Side-chain edits in a minibinder against a bacterial DUF4262 domain-containing protein

The target, a DUF4262 domain-containing protein: MKIPSSMQAELAEWNNGNGITLDSWVGCEGNFRLAVGYASIFWPEFVEFEDYIFVHGFSVDSVRGFEAQSGSTPKLIEWVINHLHLSDIQHYGCDDISKDKIILLGNTLKEIYEAKLKFTFPTKPCRVEFHQPDDDEDLMQYQISFWQTKHDEYSNSR

The starting binder, 75 residues long: MTFEEREKLQELILFVGFPYGLTGDEELYDEYEEKAREIIEKQNLTEEEKDYLMRLFSATAKFSYEGYKRFEEER

The binder met the site with two helices. Helix 1 lay against the target's Phe66 and Gln69. Helix 3 ran from the target's Tyr92, Asp88 and Met140, past His85, to Trp79, Leu76 and Lys75. All the structures and binding outcomes here were computed, not measured.

Each variant was built on the best design so far, the current lead, and compared with it. Edited residues always belong to the binder.

1. We begin with Leu14→Asn + Pro19→Ser in helix 1. Leu14 rested on the target's Phe66, and Pro19 grazed its Gln69. My reading of the prediction was that the pair strengthened binding, and it became the current lead. Asn14 lay against target His83, while Ser19 hydrogen-bonded to target Gln69. Removing a proline may also have relaxed the helix, but neither edit was tested alone.

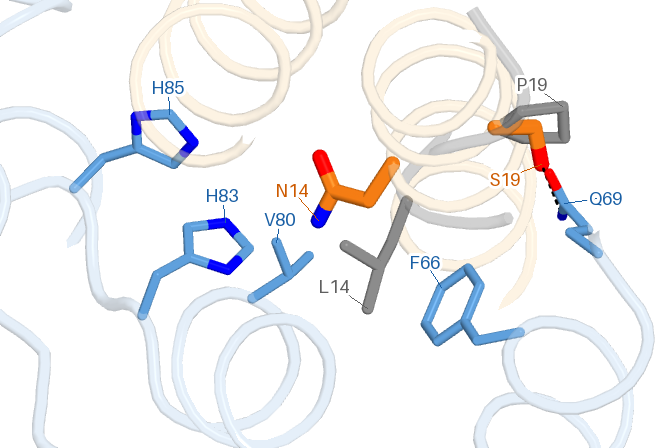
Leu14→Asn + Pro19→Ser, with old side chains in gray, new ones in orange, and target residues, including Phe66, Gln69 and His83, in blue. Here and below, any dashes link polar atoms that lie close in one sampled model; the text goes by what most predictions agree on, which may be fewer bonds.

2. Phe15→Asp replaced a helix 1 ring that lay on the target's Gly65 and Phe66. Looking at this edit, the predicted binding verdict was favorable, and it was carried forward. Asp15 still touched Phe66 and added a hydrogen bond to target Ser62, while binder Glu7 gained one to target His91. A small acceptor probably suited the serine hydroxyl better than a bulky ring did.

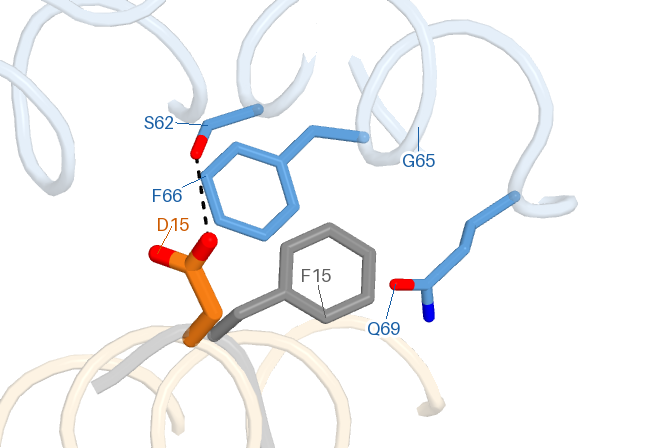
Phe15→Asp beside target Ser62, Gly65 and Phe66.

3. Thr23→Ser removed a methyl group from a helix 1 residue that only brushed the target's Gln69. This variant lost predicted affinity and was set aside. Ser23 had no lasting contact with the target. The methyl may have helped position the helix, though so faint a contact explained little.

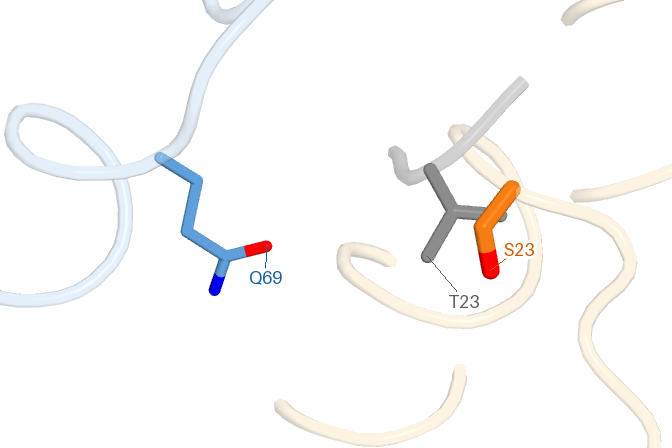
Thr23→Ser near target Gln69.

4. In helix 3, Tyr68→Ser changed a residue that covered the target's Gly71 and Leu76. The binder with this edit was predicted to underperform the current lead, so tyrosine stayed. Ser68 hardly reached Leu76, and binder Phe63 lost its backbone hydrogen bond to target Trp79. Serine was probably too small to cover this nonpolar patch.

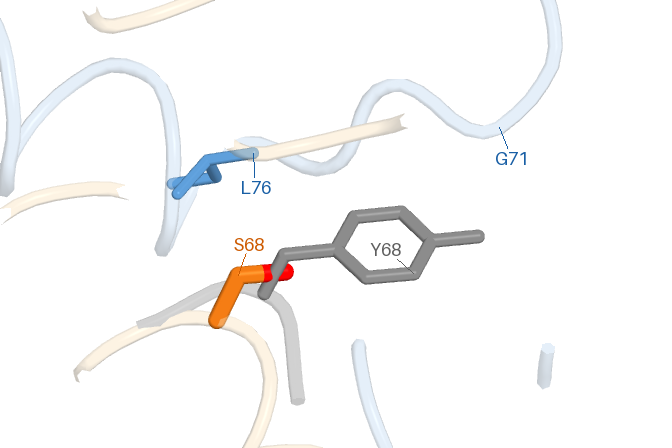
Tyr68→Ser with target Gly71 and Leu76.

5. Ser19→Thr + Tyr52→His involved both helices. Ser19 bonded to the target's Gln69 through backbone and side chain, while Tyr52 bonded to its Asp88 and leaned on its Tyr92 and Met140. In the model, this variant engaged the target far less strongly than the current lead did. Thr19 kept only the side-chain bond. His52 held Asp88 and Met140 and bonded to the backbone of target His91, but left Tyr92. The smaller ring, the branched threonine or both could have been responsible.

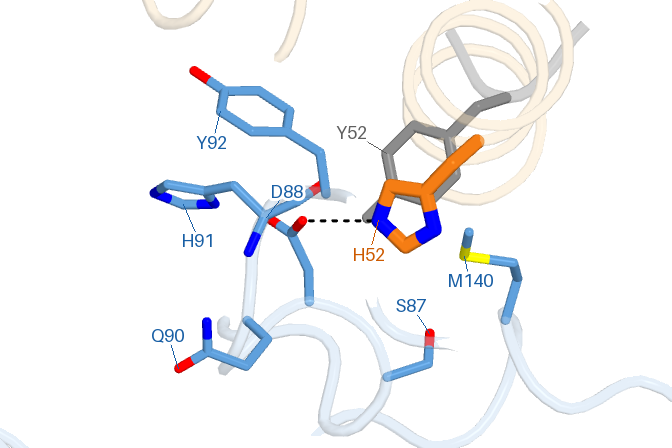
Tyr52→His among target Asp88, His91, Tyr92 and Met140.

6. Next came Ala59→Leu + Glu66→His in helix 3. Ala59 nestled against the target's Met140 and Gln141, and Glu66 hydrogen-bonded to its His131. Relative to the current lead, computed binding deteriorated sharply. Leu59 found no new partners, and His66 made no steady contact. Leucine may have crowded a tight spot, but that could not be separated from the lost hydrogen bond.

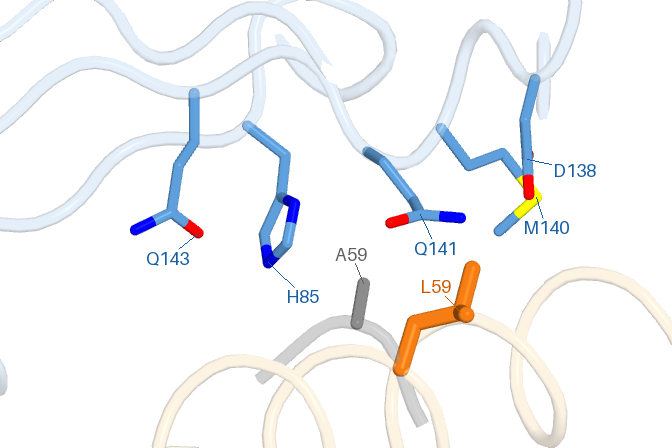
Ala59→Leu facing target Met140 and Gln141.

7. Ser19→Asn + Glu48→Gln introduced two amides. Ser19 bonded to the target's Gln69, and Glu48, in helix 3, both touched and hydrogen-bonded to its Tyr92. I read the prediction as weaker binding, and neither edit was kept. Asn19 merely rested against Gln69, and Gln48 let go of the target. Lost hydrogen bonding at either position could account for the result.

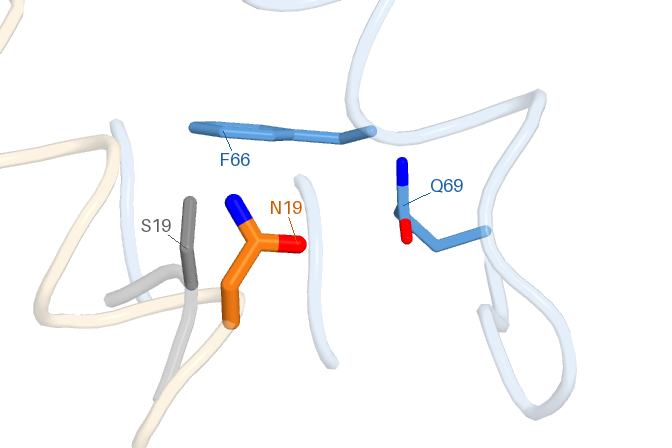
Ser19→Asn beside target Phe66 and Gln69.

8. Asn14→Asp put a charge on a helix 1 residue that, in the current lead, touched and hydrogen-bonded to the target's His83. Here the computed binding verdict was neutral, and asparagine stayed. Asp14 only skimmed His83, which suggested that this contact contributed little.

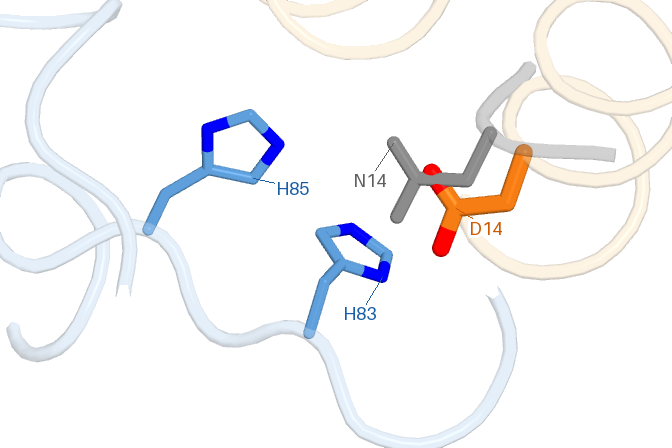
Asn14→Asp near target His83 and His85.

9. Phe63→Leu altered a helix 3 residue surrounded by the target's Trp79, His83, His131 and Gln143. The variant roughly kept its predicted affinity but was not adopted. Leu63 gave up Trp79 and His83, retained the other two and reached target Gln141, so nonpolar bulk may have been enough. Binder Glu7, Gln10 and Asp15 also lost their hydrogen bonds to the target. The same had happened in several variants predicted to be weaker, so I would hesitate to blame those bonds there.

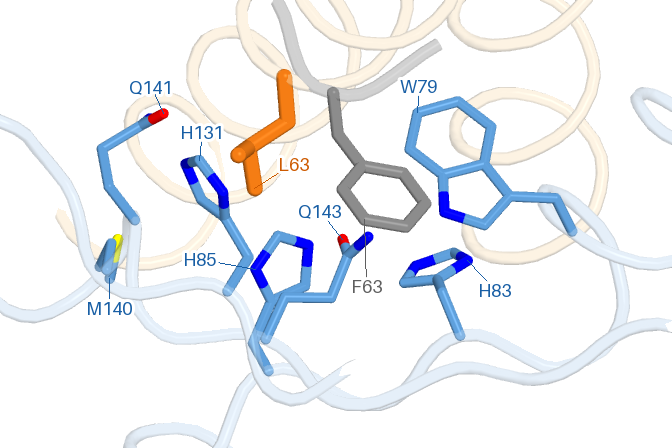
Phe63→Leu among target Trp79, His83, His131, Gln141 and Gln143.

10. Arg6→Met + Glu74→Lys changed both ends of the binder. Arg6 grazed the target's His91 and Tyr92, while Glu74 formed a salt bridge with its Lys75, close to its like-charged Asp152. The binder with these edits fell short of the current lead in predicted binding. Met6 settled on Tyr92, but Lys74 only brushed target Ser155. Reversing the charge beside Lys75 seemed the likelier cause, though it was not tested alone.

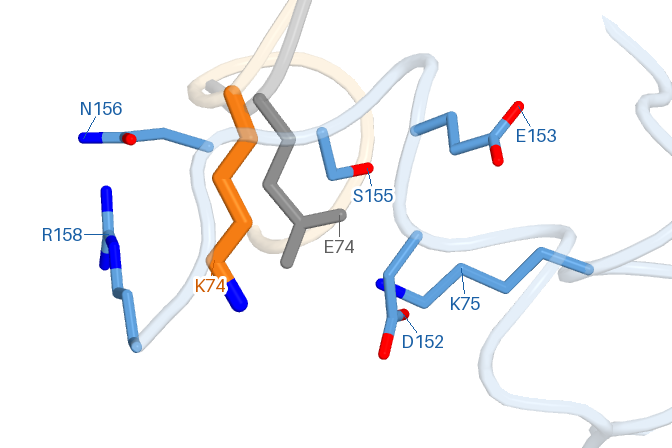
Glu74→Lys with target Lys75, Asp152 and Ser155.

11. Tyr52→Phe removed just the hydroxyl that bonded to the target's Asp88. This variant was modelled to engage the target less strongly than the current lead did. The ring still lay against target Asp88, Tyr92 and Met140, but could donate no hydrogen bond. Taken with the histidine variant, this suggested that the position needed both a donor and tyrosine's reach.

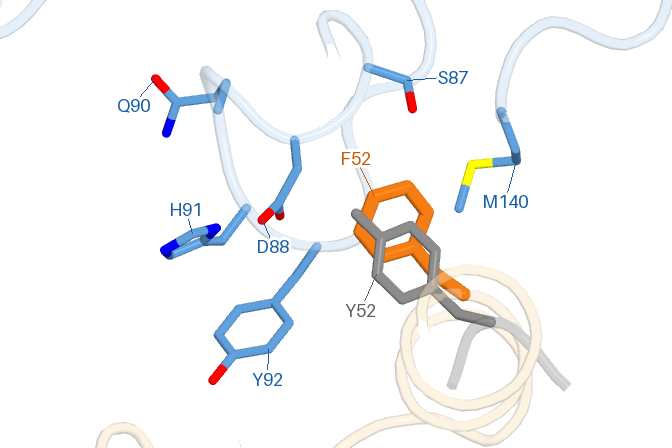
Tyr52→Phe among target Asp88, Tyr92 and Met140.

12. Back in helix 1, Phe18→Ile replaced a ring touching the target's Phe66, Val80 and His83. Predicted binding improved, and this variant became the current lead. Ile18 kept Phe66 and Val80 and no longer met His83. No new contact explained the gain, though a more compact side chain may have fitted the nonpolar patch more comfortably.

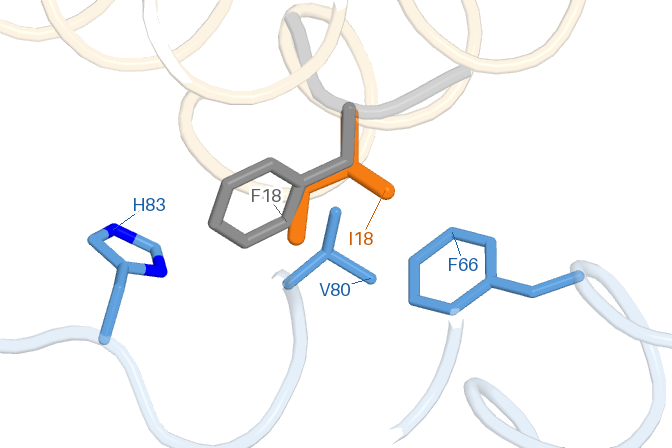
Phe18→Ile facing target Phe66, Val80 and His83.

13. Glu49→Leu + Leu56→Ser changed two helix 3 residues, which rested on the target's Tyr92 and His85 respectively. My reading of the model was that the pair greatly weakened binding. Leu49 stayed on Tyr92, whereas Ser56 lost His85 and scarcely reached target Met140. I suspected a gap in the middle of the interface, although the edit at position 49 may have contributed.

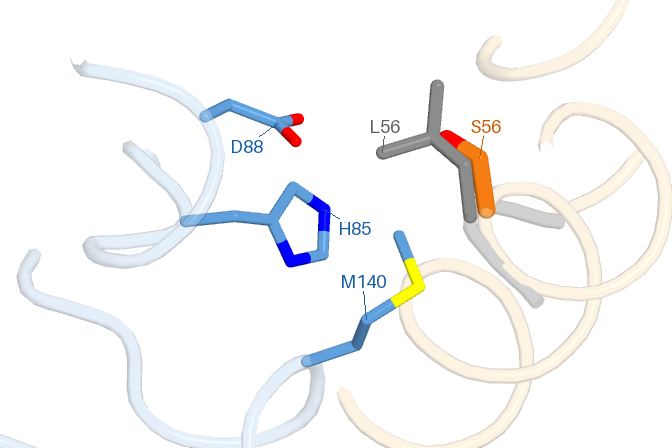
Leu56→Ser near target His85, Asp88 and Met140.

14. Gln10→Lys placed a positive charge where helix 1 hydrogen-bonded to the target's Asp88. The predicted verdict on binding was neutral, so glutamine remained. Lys10 formed a salt bridge with Asp88 and a hydrogen bond to target His91. The cost of pulling charged groups away from water may have offset these contacts.

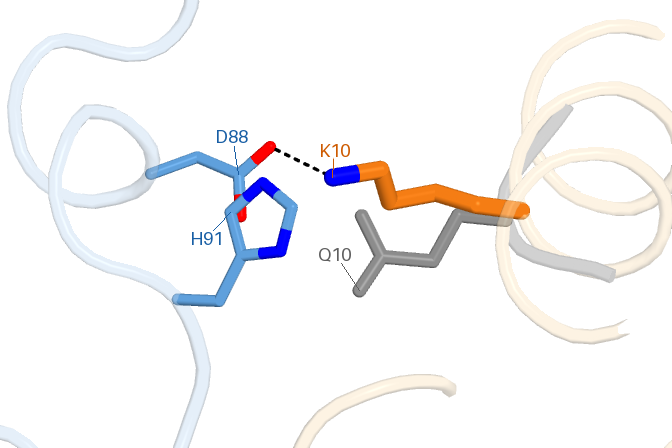
Gln10→Lys with target Asp88 and His91.

15. Glu49→Asp + Phe71→Ala shortened two helix 3 side chains. Glu49 touched the target's Tyr92, and Phe71 spanned its Lys75, Leu76 and Trp79. This variant lost computed affinity and was dropped. Asp49 no longer held Tyr92, and Ala71 only grazed target Thr73. Uncovering the patch beneath the ring was a plausible cause, but the two effects were not separated.

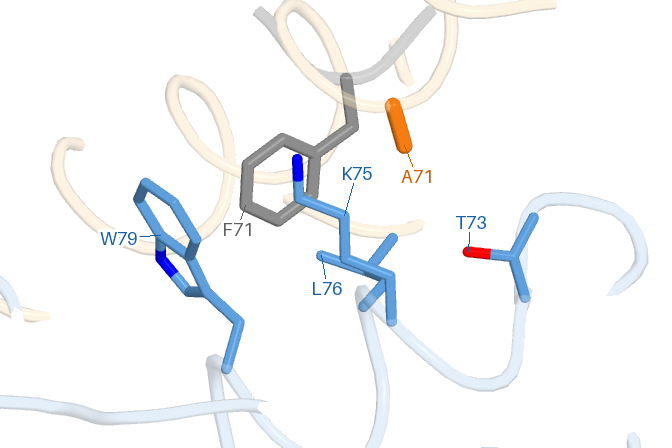
Phe71→Ala beside target Thr73, Lys75, Leu76 and Trp79.

16. Arg6→Phe changed a residue early in helix 1 that had only glancing contact with the target's Tyr92. The binder with this edit was expected to bind about as well as the current lead, which stayed in place. Phe6 lay against Tyr92, but extra packing at this edge apparently added little.

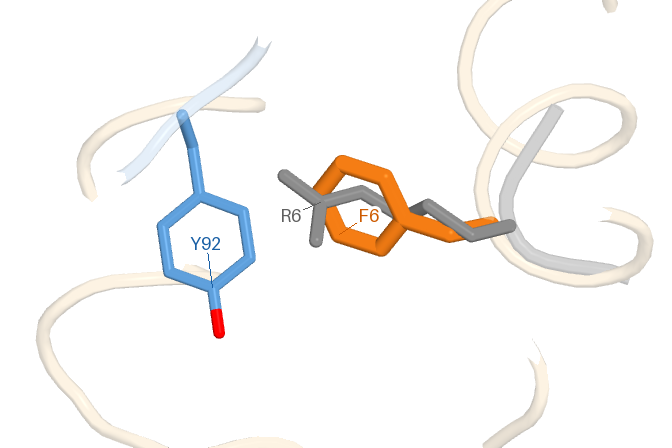
Arg6→Phe next to target Tyr92.

17. Asn14→Thr + Phe63→Tyr added a hydroxyl to each helix. Asn14 by now only skimmed the target's His83 and His85, while Phe63 sat among its Trp79, His83, His131, Gln143 and Ser145. The variant was predicted to engage the target less strongly than the current lead did. Thr14 made no steady contact, and Tyr63 lost Ser145 and the backbone bond to Trp79. The larger side chain may have shifted the helix, but leucine had shed that bond without apparent cost, and threonine could share the blame.

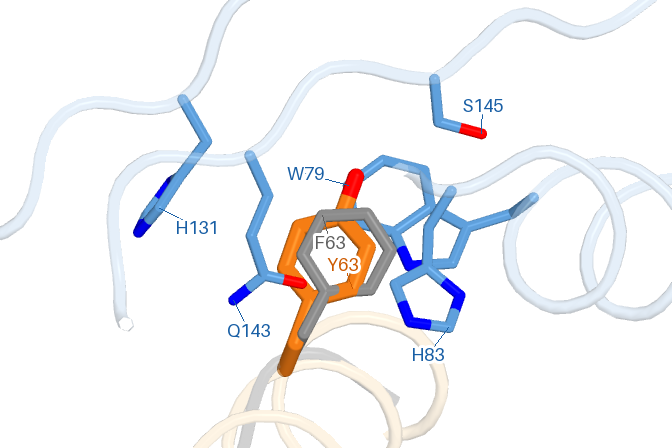
Phe63→Tyr among target Trp79, His83, His131, Gln143 and Ser145.

The best design overall carried Leu14→Asn + Phe15→Asp + Phe18→Ile + Pro19→Ser. It was predicted to bind far better than the start, and its interface was modelled with confidence.

Its sequence: MTFEEREKLQELINDVGISYGLTGDEELYDEYEEKAREIIEKQNLTEEEKDYLMRLFSATAKFSYEGYKRFEEER

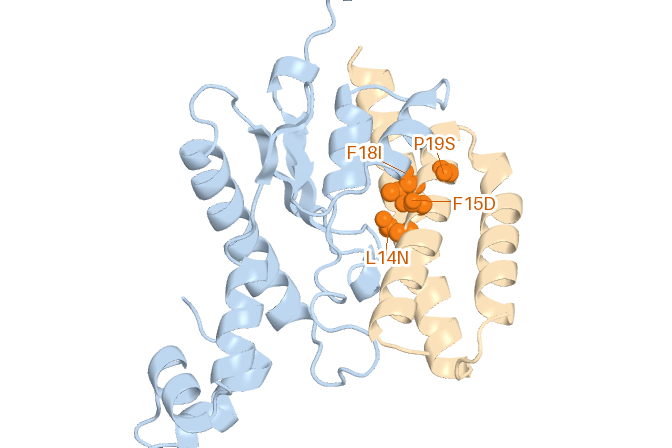
The whole final complex, with the target in pale blue, the binder in pale orange and side chains that differ from the start as orange spheres.

So what did this target want? On binder helix 1, the predictions favored small polar residues at positions 15 and 19, aspartate facing target Ser62 and serine facing target Gln69. Between them they favored a compact hydrophobe at 18, against target Phe66 and Val80.

On binder helix 3, they favored tyrosine at 52 to bond with target Asp88, and a large ring at 68 over target Leu76. Less directly, paired edits supported leucine at 56 against target His85, alanine at 59 beside target Met140, phenylalanine at 71 over target Trp79, and glutamates at 48 and 74 for target Tyr92 and Lys75.

The models tolerated phenylalanine at binder position 6, lysine at 10, aspartate at 14 and leucine at 63. They argued against trimming binder Thr23 or Tyr68 to serine and against removing the hydroxyl at 52. More tentatively, they argued against shrinking 56 or 71, enlarging 59, or placing a positive charge opposite target Lys75.